User: The target is a tetracycline repressor-like C-terminal domain-containing protein from Actinomycetes: MEQTCRFWHAERVVLRPLFGLAAVDREVAVRLAEREKWRGDQLAKLLGRLAAEKDAEVAIDPVSVLAGVVAVTSFPMYDALGVLADDPARAAGLVEHLVISLTG

The starting design is a 92-residue minibinder: GSKLEEIKKELEELKKIVMAIDDPEEFFENAYEVIKIQGEIIQKAVESGEFTPEEIKELYLLILDISFSFRKKMVVMYRKYFDDLKRIYKNQ

A model of the two together, with the target as the first chain:
Amino acid sequence: MEQTCRFWHAERVVLRPLFGLAAVDREVAVRLAEREKWRGDQLAKLLGRLAAEKDAEVAIDPVSVLAGVVAVTSFPMYDALGVLADDPARAAGLVEHLVISLTG
Amino acid sequence: GSKLEEIKKELEELKKIVMAIDDPEEFFENAYEVIKIQGEIIQKAVESGEFTPEEIKELYLLILDISFSFRKKMVVMYRKYFDDLKRIYKNQ
């Protein structure tokens, strides 16, 4: 998670304007959606491997777990952390805790 | 060419420097620094007032694509690294 949060931190100057534009500009919205789909696909592969290792008796629905992990690891979530987002190492600690809670 | 094309060339040259790196840790640290540098470049372009909103959007999308390329390569490099470590631990 630390590498992901460091990337979000470095990308803030570009991602903030682009997420704002996505609300009214279809080209930007499509480009961000493609990136998010790719990110979600990578996370789905990781979660599938974890479920196989846990004998697949997970208490939470896998679709809900994926949606939660995608959300808590996202740029909008990172940016919403306020002053914590200025310290990606500390932000990563929180995000990792949230992911662990979701994946059990 | 134009000032826009000069900026695009600068952004692409920084991309090439990072994409040539094969060591995962070196790659990550240089990708991180280049993204920050590219962010500074576009901030100066915005502050200059010399570019249309469409030109600024074009620059933002170019940096997004460059950063996306870094993320894709990073996933590939780290997946291979994890597969090697996983093999070692499982075959102990």

Where does it sit?

Model: Binder helices 2 and 3 cover target Phe7, Ala10, Val14, Leu18 and Trp38, a hydrophobic surface interspersed with charges, including target Arg6, Glu11 and Arg35. Nothing here comes from an assay: all structures and effects on binding are model predictions.

User: What does Ala31Phe/Ser67Glu do to the binder?

Model: The modelled interaction gets much weaker. In helix 3, Ser67 hydrogen-bonds to target Glu11, whereas glutamate puts two negative charges together, probably causing repulsion. In helix 2, Phe31 still meets target Phe7, but binder Phe28 and Glu29 lose contacts. The start remains the working design, on which each variant is built.

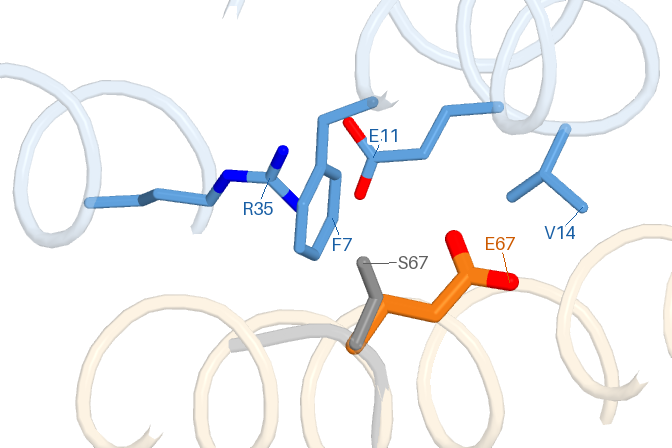
Ser67Glu, old side chain gray and new orange, with target Phe7, Glu11, Val14 and Arg35 in blue. Only one of the repeated predictions is pictured each time, with dashes for its possible hydrogen bonds; the description keeps to bonds found in a majority of the models.

User: And Lys44Arg/Tyr89Leu?

Model: This ranks higher and becomes the working design. Tyr89, in helix 4, has no stable partner, while Leu89 rests against target Leu50 and Thr103 and makes a backbone hydrogen bond with target Lys54. Leucine plausibly fits this surface better. Position 44 has no lasting contact either way, though its contribution isn't isolated.

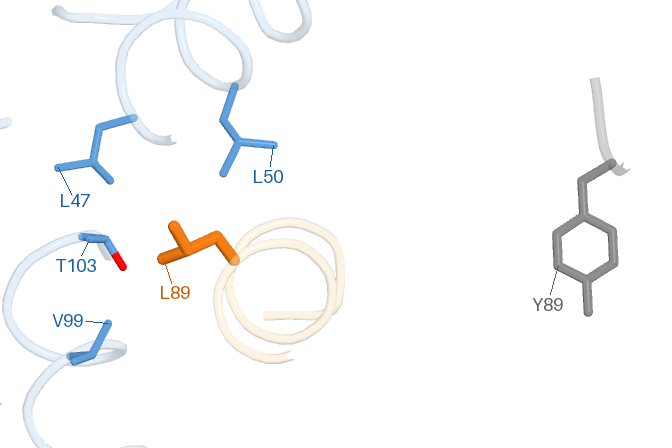
Tyr89Leu near target Leu50 and Thr103, with the old binder overlaid on the new pose.

User: What about Arg71His/Gln92Leu?

Model: It comes out behind in the prediction. In helix 3, His71 gives up arginine's contact with target Trp8, and the salt bridge to target Glu11 becomes a hydrogen bond. Terminal Leu92 trades a hydrogen bond to target Thr103 for packing. Arginine's reach may be what is missed.

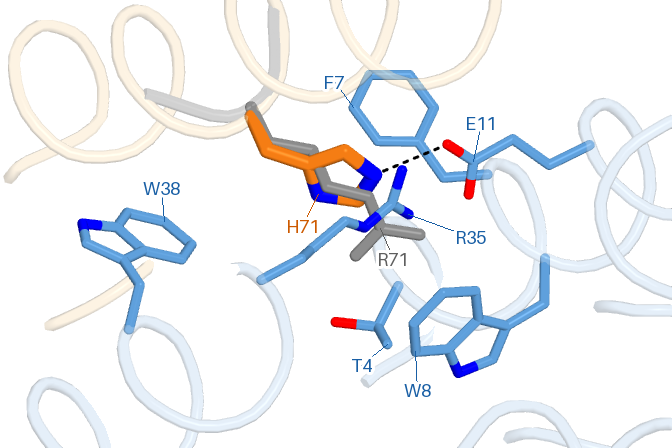
Arg71His among target Phe7, Trp8, Glu11 and Trp38.

User: How does Ser67Leu/Phe68Leu fare?

Model: It ranks lower. Leu67 cannot hydrogen-bond to target Glu11, and Leu68 keeps target Trp38 but loses target Arg35. Either a greasy group against the carboxylate or the missing aromatic face could be responsible.

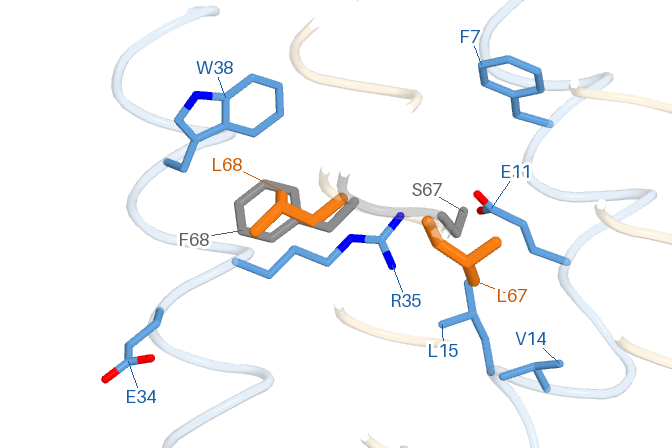
Ser67Leu/Phe68Leu with target Glu11, Arg35 and Trp38.

User: And Lys36Leu/Gln92Leu?

Model: The prediction is essentially level, so neither mutation is kept. In helix 2, Leu36 covers target Ala10 as lysine does. Leu92 drops the hydrogen bond to target Thr103 and only grazes target Ile100, suggesting that bond matters little.

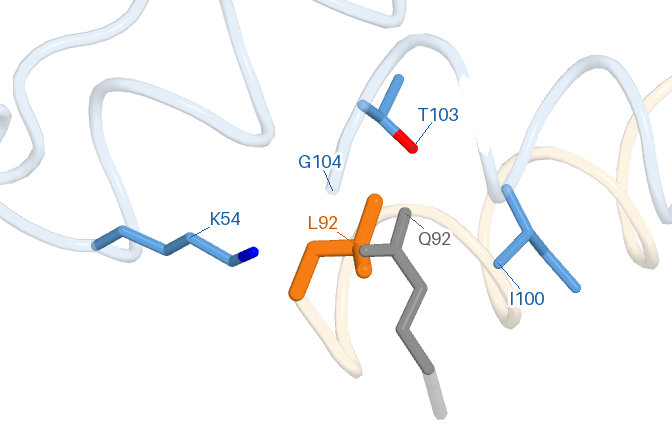
Gln92Leu near target Ile100 and Thr103, with the old binder overlaid on the new pose.

User: What happens with Ser67Ala/Ile88Val?

Model: It ranks about the same, and the working design stands. Ala67 touches target Glu11 without a hydrogen bond, so small size may matter more here than the hydroxyl. Val88 retains isoleucine's contacts with target Glu96 and Ile100.

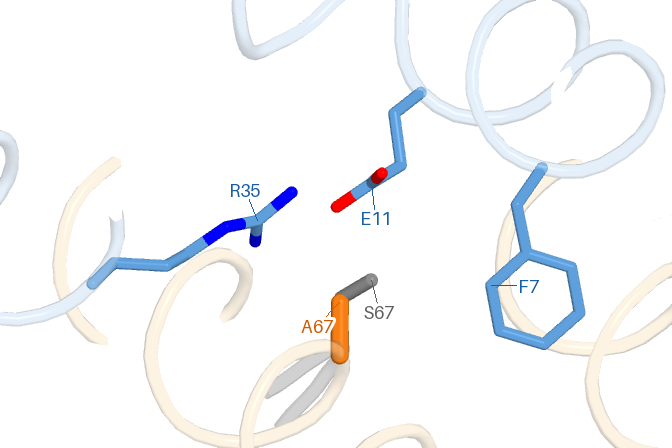
Ser67Ala beside target Phe7, Glu11 and Arg35.

User: And Leu64His/Lys86Glu?

Model: The modelled interaction gets stronger, and both mutations join the working design. Glu86, in helix 4, stays against target Leu46 and adds a salt bridge to target Arg49, despite lying near target Glu53. His64, in helix 3, keeps leucine's partners, target Leu18, Arg31, Leu32 and Arg35. Binder Tyr81 also gains contact with target Gln42 and Leu43. The charge pairing is a plausible cause, but the mutations aren't separated.

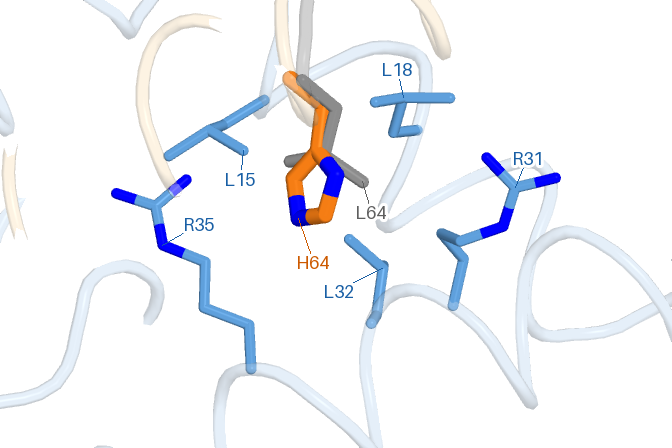
Leu64His among target Leu18, Arg31, Leu32 and Arg35.

User: What about Asp84Gly/Leu89Thr?

Model: This variant ranks lower. Gly84 removes a loop hydrogen bond to the backbone of target Met1. Smaller, more polar Thr89 keeps only target Leu50, losing target Val99, Ile100, Thr103 and Lys54. Both changes could loosen helix 4.

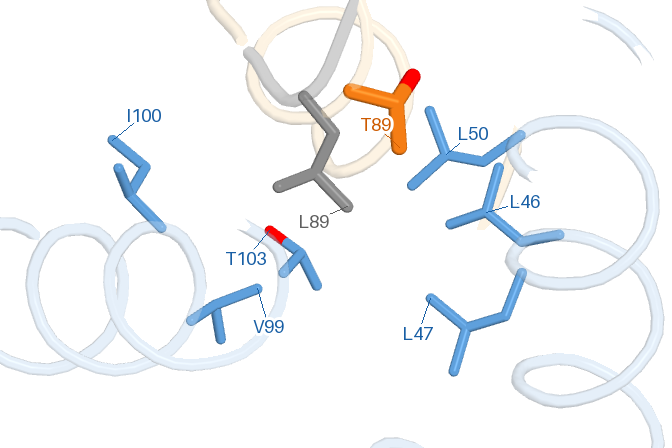
Leu89Thr with target Leu50, Val99, Ile100 and Thr103.

User: And Arg71His/Arg79Lys?

Model: It falls behind in the prediction. Loop position 79 has no steady partner before or after. His71 keeps target Phe7 and Trp38 and adds hydrogen bonds to target Glu11 and Arg35, while other binder contacts shift. Arg71 has no salt bridge in this working design, so the contacts don't clearly explain why both histidine variants trail.

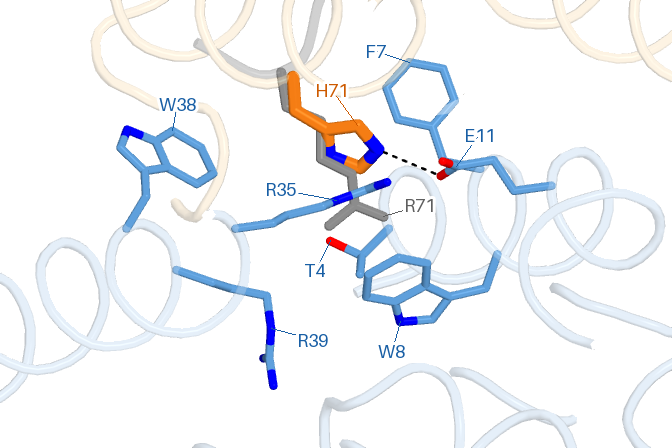
Arg71His beside target Phe7, Glu11, Arg35 and Trp38.

User: How about Tyr32Arg/Gln92Leu?

Model: It ranks far lower. Tyr32, in helix 2, lies across target Arg6 and Ala10. Arg32 leaves that alanine and hydrogen-bonds to target Gln3, and binder Glu29 loses its salt bridge to target Arg6. Leu92 gains firmer contact with target Ile100 and Thr103, so the disturbed helix 2 seems the likelier cause.

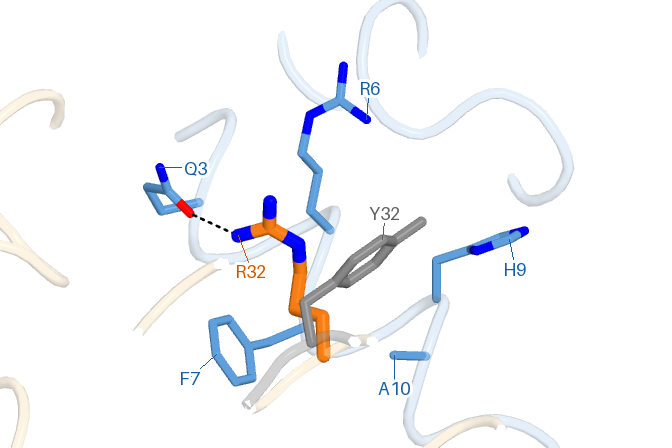
Tyr32Arg with target Gln3, Arg6, Phe7 and Ala10.

User: And Tyr32Arg/Lys90Gly?

Model: The modelled interaction weakens. Arg32 keeps tyrosine's partners but brings positive charge beside target Arg6, and binder Glu29 again loses its salt bridge. Gly90 forfeits packing against target Leu50 and a salt bridge to target Glu53, and may also destabilize helix 4.

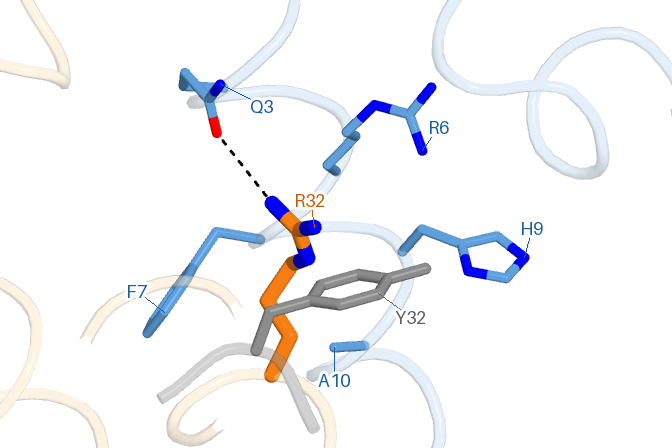
Tyr32Arg near target Arg6, His9 and Ala10.

User: What does Lys36Leu/Leu85Thr do?

Model: It ranks lower. Leu85, in helix 4, spans target Met1, Leu46 and Val99, while threonine reaches only the leucine. Leu36 still covers target Ala10 and appears in an earlier neutral variant, which points toward lost hydrophobic packing at 85.

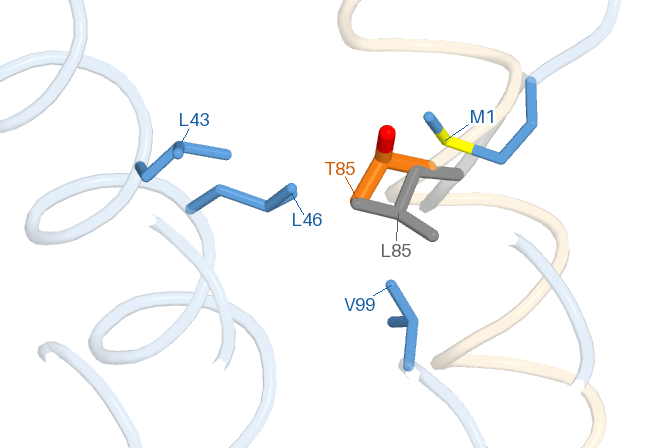
Leu85Thr among target Met1, Leu43, Leu46 and Val99.

User: And Glu29Ala/Leu89Ala?

Model: The prediction puts it behind. Ala29 cannot pair with target Arg6, and Ala89 loses all of leucine's contacts. Like the threonine variant, this suggests position 89 needs nonpolar reach, though the lost salt bridge may also count.

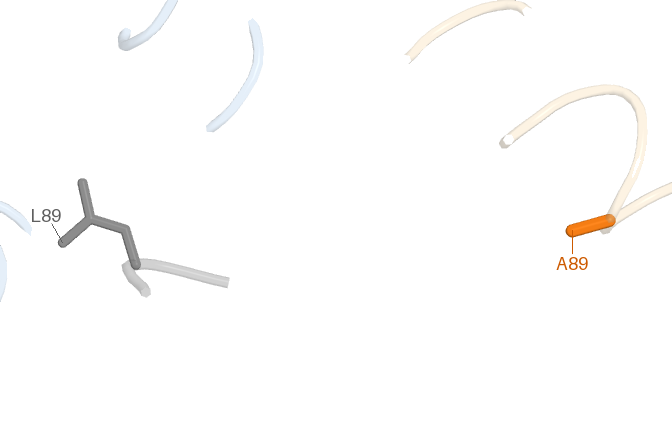
Leu89Ala, with the old binder overlaid on the new pose and no target residue near enough to draw.

User: What about Phe28Lys/Gln43Phe?

Model: The modelled interaction becomes far weaker. Both positions lie in helix 2. Phe28 covers target Gln3, Arg6 and Phe7, whereas lysine retains only the glutamine, probably for lack of a broad ring. Phe43 also loses the contact Gln43 makes with target Val13.

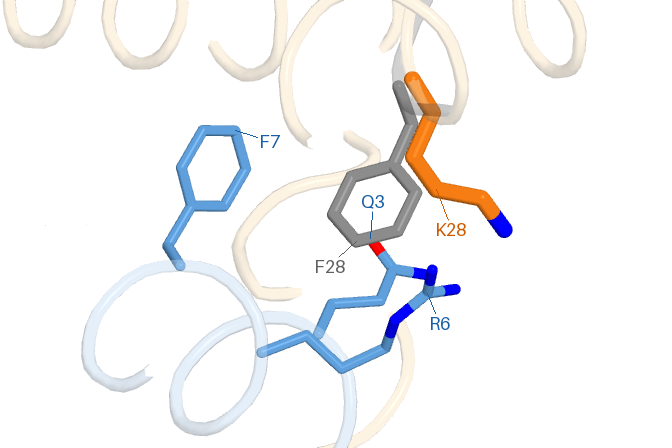
Phe28Lys beside target Gln3, Arg6 and Phe7.

User: And Glu29Tyr/Tyr32Gln?

Model: This ranks lower. Tyr29 gives up the salt bridge to target Arg6, and Gln32 merely brushes target Arg6 and Ala10. A ring at 29 apparently cannot replace the original acid and ring together.

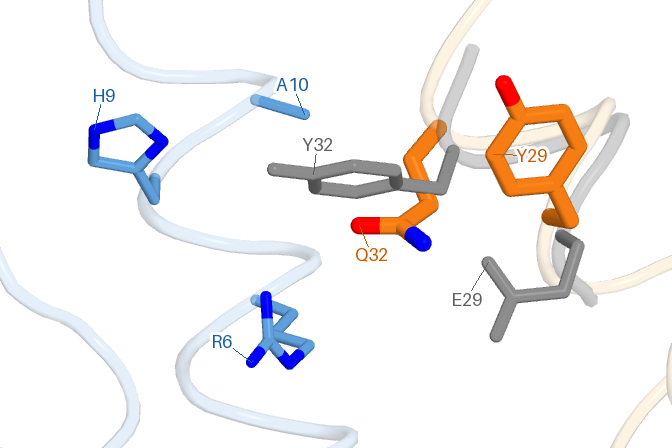
Glu29Tyr/Tyr32Gln with target Arg6, His9 and Ala10.

User: How does Tyr60Phe/Lys90Glu fare?

Model: It comes out far behind in the prediction. Phe60, in helix 3, keeps target Val14, Pro17 and Leu18. Glu90 loses target Leu50 and the salt bridge to target Glu53, which may now repel it. Charge reversal is the more visible explanation, but the missing tyrosine hydroxyl could contribute.

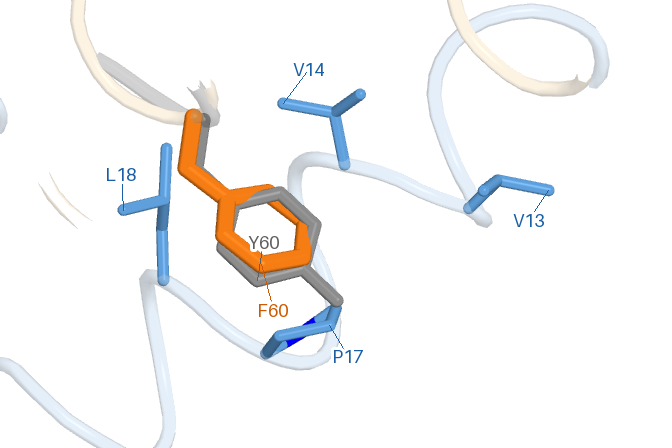
Tyr60Phe against target Val14, Pro17 and Leu18.

User: Which design ranks highest overall?

Model: The one carrying Lys44Arg/Leu64His/Lys86Glu/Tyr89Leu, which ranks far above the start and has a confidently predicted interface: GSKLEEIKKELEELKKIVMAIDDPEEFFENAYEVIKIQGEIIQRAVESGEFTPEEIKELYLLIHDISFSFRKKMVVMYRKYFDDLERILKNQ

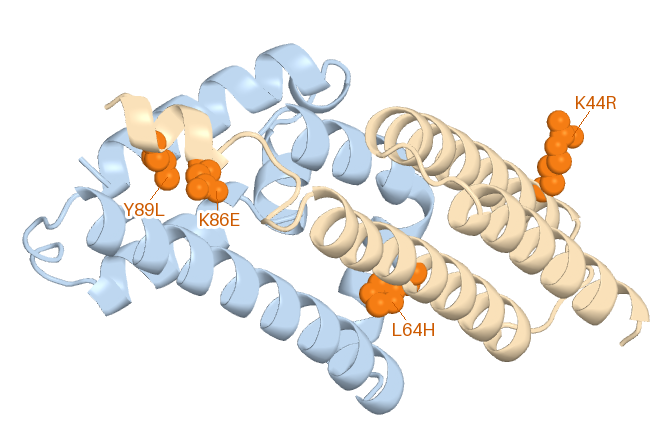
The final complex, target pale blue and binder pale orange, with mutated side chains as orange spheres.

User: What does this target want from a binder?

Model: Because the mutations come in pairs, preferences at single positions are inferences. On helix 2, the predictions favor aromatic Phe28 and Tyr32 with acidic Glu29 around target Arg6. On helix 3, they favor a small residue at 67 beside target Glu11, and Phe68 and long Arg71 against target Trp38, with Tyr60 and His64 covering target Leu18. On helix 4, they favor leucines at 85 and 89 over target Leu46, Leu50 and Val99, plus complementary charges: Glu86 for target Arg49 and Lys90 for target Glu53.

Binder positions 36, 88 and 92 appear more tolerant. The predictions argue against acids at 67 or 90, arginine at 32, histidine at 71, removing the rings at 28, 32 or 68, and shrinking the leucines at 85 or 89.